The target is the peptide methionine sulfoxide reductase MsrB: MSRDEPRFDPERDEEWRSRLTPLQYHVTREGGTERPGTGSLNMEDRDGDYFCICCGNLLFTSQMKYDSGCGWPAFHTEHPEAGIRRLEDTSHGMVRVEVRCKDCDAHLGHVFDDGPLSLGGERYCINSASLDFVPEASQ

The starting binder is a nanobody: EVKLVESGGGLVQPGGSLRLSCAASGSISDISFTGWYRQTPGKQRDLVADIDSDGEIYYGDSVKGRFTISRDNTKNTVYLQMNSLKPEDTAVYYCYGADLDLRFYWGQGTQVTVSS

Predicted starting complex, target first:
């Protein structure tokens, strides 16, 4: 079966272009990857929740975040209601699994099978620019 | 397995120059980013400069205009030319690479000291 493609919506895209920083737009709407180690959420360790920067879908909680030693935020699982879509990505001559937000099709990052086995064996490697972190203390 | 070996660090006077080199062995053609971080004691590593697989270059704000990164693909080597060095540039400089699986590879680091 063909891979489902979300429909381009010019009104949503205009809102995103006006609200998102150029980096956030590039990552979420154009499939970019932020430079390793530059993401504002790499070292974020407060209790709280991680939402899609584009549409506000709840994607991860702080309990799912772990220190993978890589240059991007890492999560071992997604929030049960996140519904993150997984797509085969054959760009750059190898097969990876891209992850996208189910509601707005924002590019989030990739999921790999080299995560901690005690936590399920997966590593969601997620761009900080695709996430909006809301600390528990401000909720 | 990719191995990264830095060279070129040392002691230099303020206003001086150094050129760092990072030689890579193994399959470097699968690298999505390569470049340099630096770290001072008690602080997190800061991205200094890097080059992505498309040749796009980034410089940190504190080094822009003074440092130049370049890559020689025939030697699998990335260089950091550091001009107009300041005491605040004193740090351990780490070569790094990130592969297409977004895993990091670090060198062992080379000390750069700018004496005041």
């Amino acid at each position: 079966m063909s891979r489902d493609e979300p429909r381009f919506d010019p009104e949503r895209d205009e809102e995103w272009r006006s609200r998102l920083t150029p980096l956030q737009y590039h990552v979420t709407r154009e499939g970019g990857t932020e430079r390793p180690g530059t993401g504002s959420l790499n070292m974020e360790d407060r209790d709280g929740d991680y939402f899609c920067i584009c549409c506000g879908n709840l994607l991860f909680t702080s309990q799912m975040k772990y220190d993978s030693g890589c240059g991007w935020p890492a999560f071992h699982t997604e929030h049960p209601e996140a519904g993150i879509r997984r797509l085969e990505d054959t760009s750059h001559g190898m097969v990876r699994v891209e992850v996208r937000c189910k509601d707005c099709d924002a590019h989030l990052g990739h999921v790999f099978d080299d995560g901690p086995l005690s936590l399920g064996g997966e590593r969601y490697c997620i761009n900080s620019a695709s996430l909006d972190f809301v600390p528990e203390a401000s909720q | 397995e990719v191995k990264l070996v830095e060279s070129g660090g040392g002691l230099v006077q303020p206003g001086g120059s150094l050129r760092l080199s990072c030689a890579a062995s193994g399959s470097i053609s699968d690298i999505s980013f390569t470049g340099w971080y630096r770290q001072t004691p008690g602080k997190q590593r800061d991205l200094v400069a890097d080059i992505d697989s498309d040749g796009e270059i980034y410089y940190g704000d504190s080094v822009k205009g003074r440092f130049t990164i370049s890559r020689d693909n025939t030697k699998n080597t990335v260089y950091l030319q550091m001009n107009s060095l300041k005491p605040e540039d004193t740090a351990v400089y780490y070569c790094y690479g990130a592969d297409l699986d977004l895993r990091f590879y670090w060198g062992q680091g080379t000390q750069v000291t700018v004496s005041s």

The site on MsrB combines strand residues, including R96, F112, R123 and C125, with loop residues, including T33 to P36, C70 to W72, H92, M94 and D114. All structures and outcomes here were computed, not measured.

Numbering is sequential along each chain. Mutations are always the nanobody's, and the residues they contact are MsrB's. Each round was compared with the reference, the best design so far, initially the starting nanobody, which had no reliable pose.

## Round 1: F33R

F33R replaced a CDR1 aromatic that had no assignable contacts. It was predicted to destabilize the complex and was dropped. The pose stayed uncertain, leaving no structural explanation.

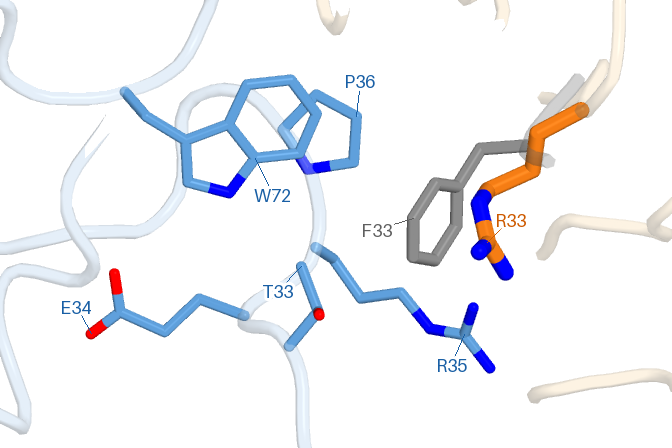
F33R near MsrB's R35, P36 and W72, with the old side chain gray, the new one orange and target residues blue. Each close-up shows one of several predicted models, with close polar atoms joined by dashes; the text goes by what most predictions agree on, which may be fewer bonds.

## Round 2: A98F+L102I

A98F+L102I changed two CDR3 residues, again without known partners. The predicted complex was less stable, and with still no dependable pose, neither mutation could be singled out. Both were discarded.

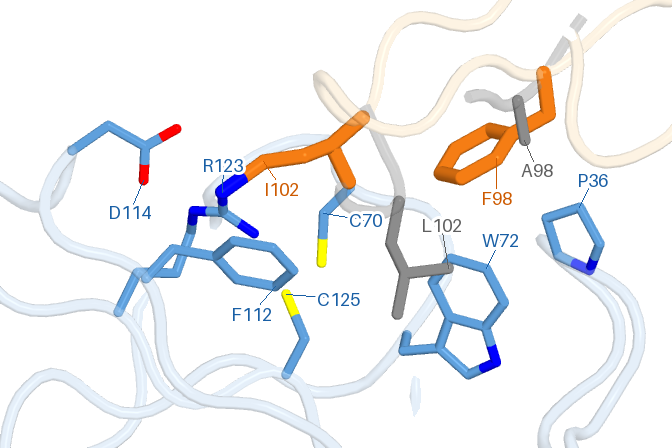
A98F+L102I near MsrB's P36, W72 and F112.

## Round 3: S32L+D101F

S32L+D101F made two polar residues hydrophobic, in CDR1 and CDR3, where contacts were still undefined. The pair was predicted to stabilize the complex and became the reference.

A clear pose emerged. L32 rested on H92, while F101 packed against M94 and F112 and hydrogen-bonded through its backbone to R123. That greasy patch plausibly suited a ring better than a carboxylate, though the mutations weren't separated.

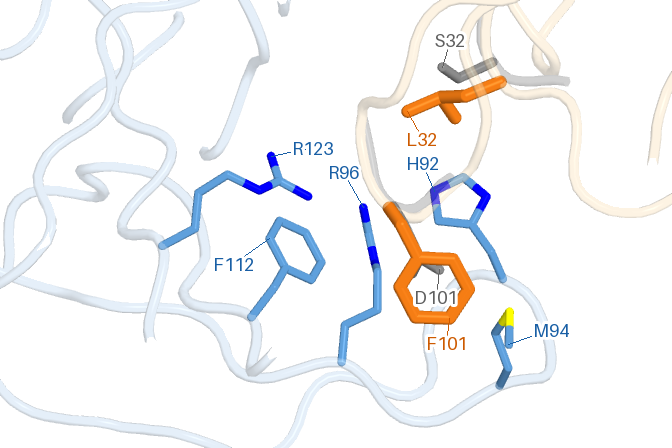
S32L+D101F with MsrB's H92, M94, F112 and R123.

## Round 4: L102M

L102M altered a CDR3 residue lying against W72, F112 and C125. Predicted stability rose, and the mutation was kept.

Methionine had the same partners, so perhaps its flexible, unbranched chain fitted them better. Elsewhere, the nanobody's A98 reached P36, and its D52 lost a salt bridge to R35.

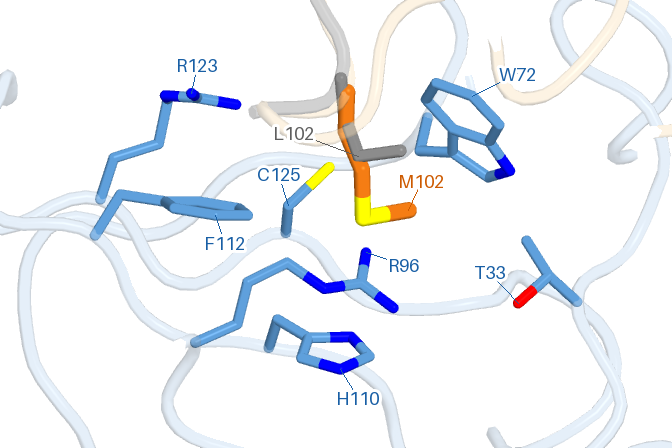
L102M with MsrB's W72, F112 and C125.

## Round 5: R103K

R103K swapped a CDR3 arginine that only grazed R123. Predicted stability hardly moved, so the reference stood.

Lysine formed a salt bridge with D114 but sat near the positive R123, and the two effects may have canceled.

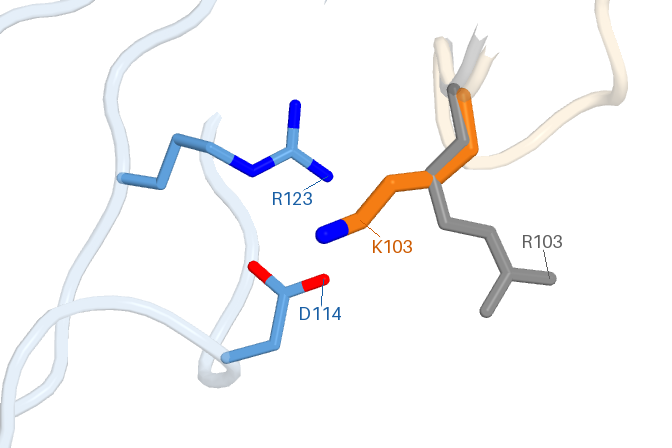
R103K with MsrB's D114 and R123.

## Round 6: F33V+F104Y

F33V+F104Y changed two rings: F33 lay across T33 to P36 and W72, and CDR3's F104 against P36, C70 and G71. The pair was predicted to destabilize the complex sharply and was dropped.

V33 merely brushed P36, and the nanobody's A98 lost W72. Y104 kept its packing and added hydrogen bonds to the backbone of P36 and G37. Losing F33's broad contact seems the likelier cause, though tyrosine wasn't tried alone.

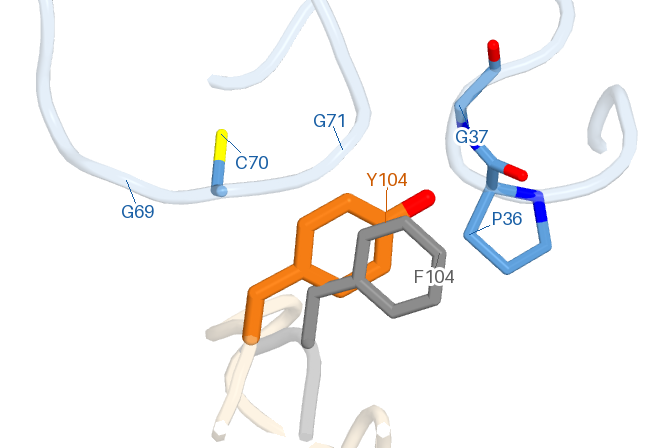
F104Y with MsrB's P36, G37, C70 and G71.

## Round 7: F104L

F104L removed the ring beside P36, C70 and G71. This was predicted to stabilize the complex, giving a new reference.

Leucine kept all three partners, although the nanobody's A98 slipped off P36. A smaller hydrophobe may sit more comfortably between these loops.

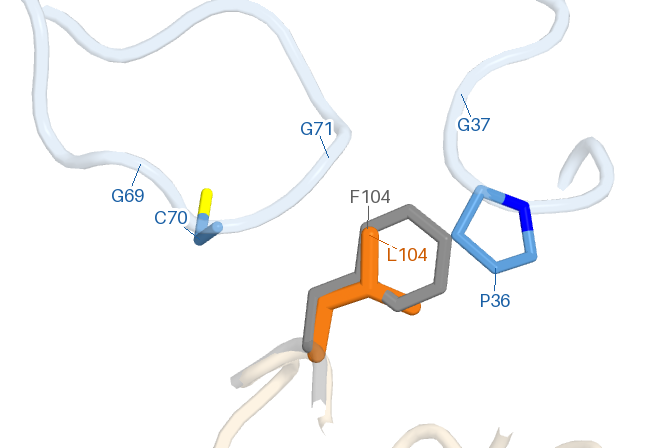
F104L with MsrB's P36, C70 and G71.

## Round 8: L100F

L100F enlarged a CDR3 residue that packed against H92, M94 and R96, with a backbone hydrogen bond to R96. The modeled complex was about as stable, and leucine stayed.

Phenylalanine preserved those contacts, and the nanobody's M102 gained T33. Either hydrophobe apparently covered this surface adequately.

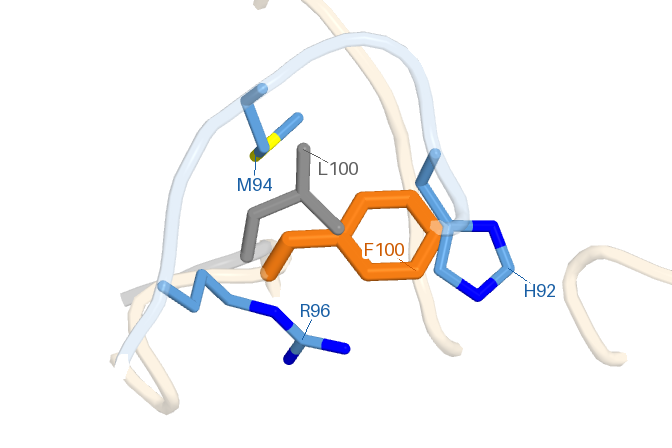
L100F with MsrB's H92, M94 and R96.

## Round 9: E56D+Y96L+L100F+R103K

E56D+Y96L+L100F+R103K combined two earlier mutations with two new ones. CDR2's E56 skimmed R35, and CDR3's Y96 packed against P36. L100 lay as before, while R103 lightly touched C70, W72, D114 and R123. Together they were predicted to stabilize the complex, and all were carried forward.

D56 still skimmed R35, L96 eased off P36, F100 kept leucine's contacts, and K103 paired with D114 near R123. The nanobody's L47 gained T38, and its L104 gained W72. L100F and R103K had each been neutral alone, so the benefit could lie in the other two or in the combination.

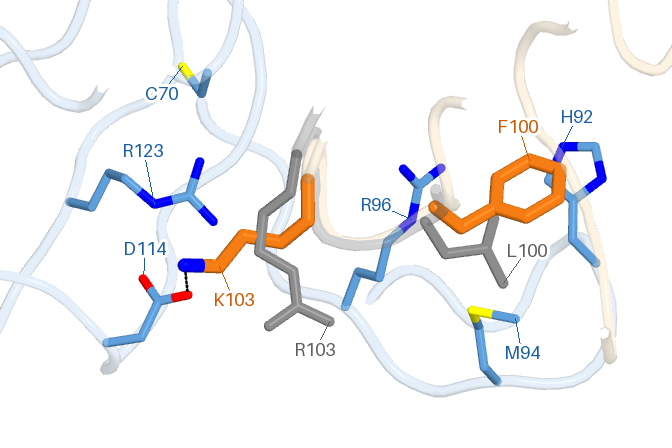
L100F+R103K with MsrB's H92, M94, R96, D114 and R123.

## Round 10: I57L

I57L changed a CDR2 residue with no lasting target contact. The prediction was essentially unchanged, as was the reference. Leucine made no steady contact either, which probably explains the indifference.

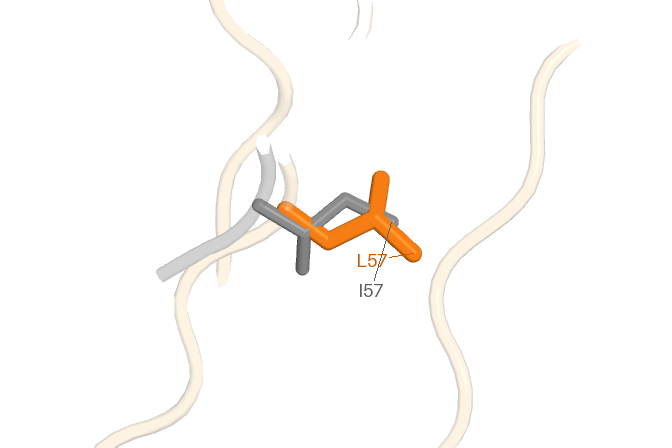
I57L, with no MsrB residue close enough to draw.

## Round 11: L32T+F101P

L32T+F101P replaced L32, by then just grazing T33, and F101, which held M94, F112 and R123. Predicted stability fell steeply, and the pair was rejected.

T32 had no steady partner, and P101 met H110 instead. The neighboring F100 also shifted to H110, losing H92 and its hydrogen bond to R96. Proline restricts the backbone and lacks an amide hydrogen, so it may have displaced the loop.

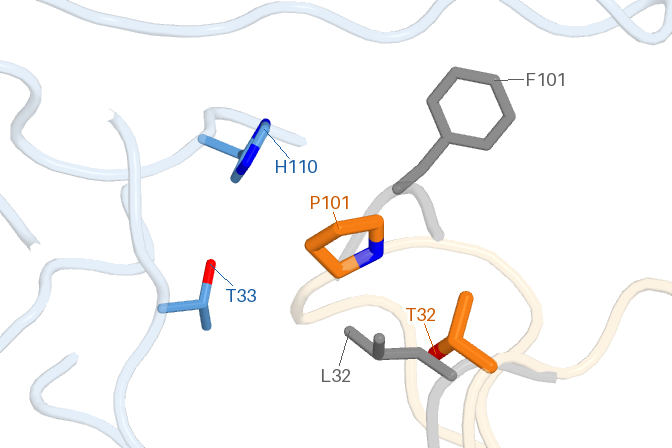
L32T+F101P with MsrB's T33 and H110, the old binder laid onto the new pose.

## Round 12: F33D+S53T+I57A+Y58F

F33D+S53T+I57A+Y58F paired a change to the ring spanning T33 to P36 and W72 with three in CDR2. There, S53 brushed H92, I57 had no regular partner, and Y58 lay against R35. The set was predicted to destabilize the complex severely and was discarded.

D33 retained only P36, T53 and A57 had no steady contacts, and F58 kept R35. The nanobody's L47 lost T38. As in round 6, removing F33 was the leading suspect, though not isolated.

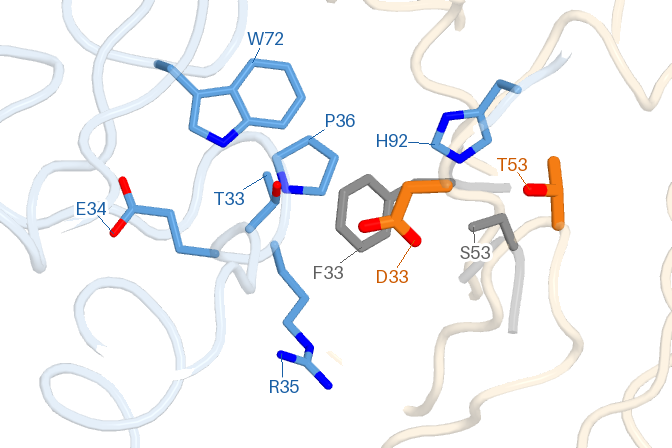
F33D+S53T with MsrB's R35, P36, W72 and H92.

## Round 13: D30N+D50L+F100T+F101V

D30N+D50L+F100T+F101V altered all three CDRs. D30 grazed H92 and M94, D50 formed a salt bridge with R35, F100 covered H92, M94 and R96, and F101 covered M94 and F112. The predicted complex was much less stable, so the reference remained.

N30 lost contact, and L50 packed against R35 and P36 without a salt bridge. T100 packed only against M94, while V101 kept its partners, and both backbone hydrogen bonds survived. Lost charge pairing and smaller side chains probably outweighed new contacts from the nanobody's L32 and S53 to H92.

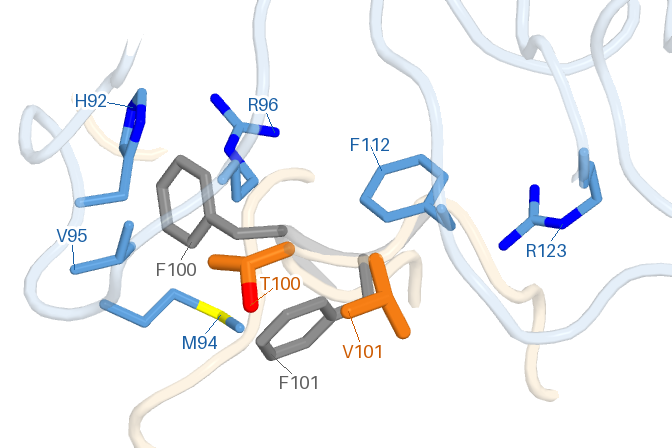
F100T+F101V with MsrB's H92, M94, R96 and F112.

## Round 14: D30A+D50Q+D52H+F101D

D30A+D50Q+D52H+F101D replaced the lightly touching D30, both aspartates then paired with R35, and the ring on M94 and F112. It was predicted to destabilize the complex greatly and was dropped.

No reliable pose remained. Removing R35's charge partners and returning an aspartate to the hydrophobic patch could each have contributed.

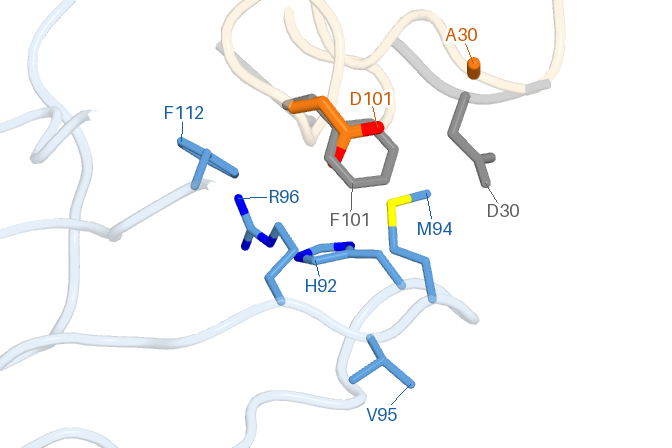
D30A+F101D with MsrB's H92, M94 and F112, the variant laid onto the earlier design's pose.

## Round 15: K103R

K103R reverted the lysine that paired with D114 near R123. Predicted stability stayed about level, and lysine was retained.

Arginine only brushed both residues. As in round 5, the salt bridge seemed to offer little net benefit.

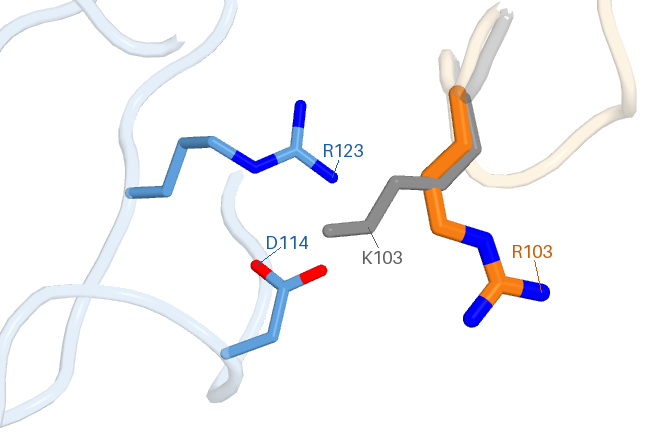
K103R with MsrB's D114 and R123.

## What MsrB wants

The best design came from round 9 and carried S32L+E56D+Y96L+L100F+D101F+L102M+R103K+F104L. It had a confidently modeled interface and was predicted to form a far more stable complex than the start.

Its sequence: EVKLVESGGGLVQPGGSLRLSCAASGSISDILFTGWYRQTPGKQRDLVADIDSDGDIYYGDSVKGRFTISRDNTKNTVYLQMNSLKPEDTAVYYCLGADFFMKLYWGQGTQVTVSS

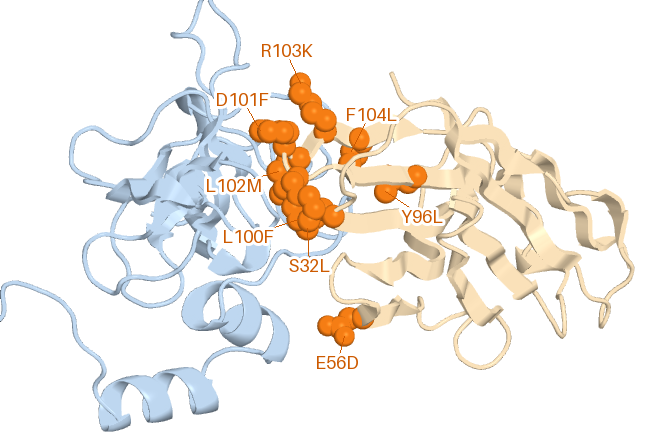
The final complex, with MsrB pale blue, the nanobody pale orange and side chains that differ from the start as orange spheres.

The predictions favor a hydrophobic CDR3. They point to leucine or phenylalanine at 100 against MsrB's H92, M94 and R96, phenylalanine at 101 against M94 and F112, methionine at 102 against W72, F112 and C125, and leucine at 104 against P36, C70 and W72. Position 103 accepts lysine or arginine.

Outside CDR3, they favor keeping the nanobody's F33 across the target's T33 to P36 and W72. MsrB's R35 is met by the acidic D50 and D52 and flanked by L47 and Y58, while framework Y37 hydrogen-bonds to the backbone of P36.

They argue against small or charged residues at 33, proline or aspartate at 101, and removing R35's acidic partners, although most of that evidence came from mutations made together.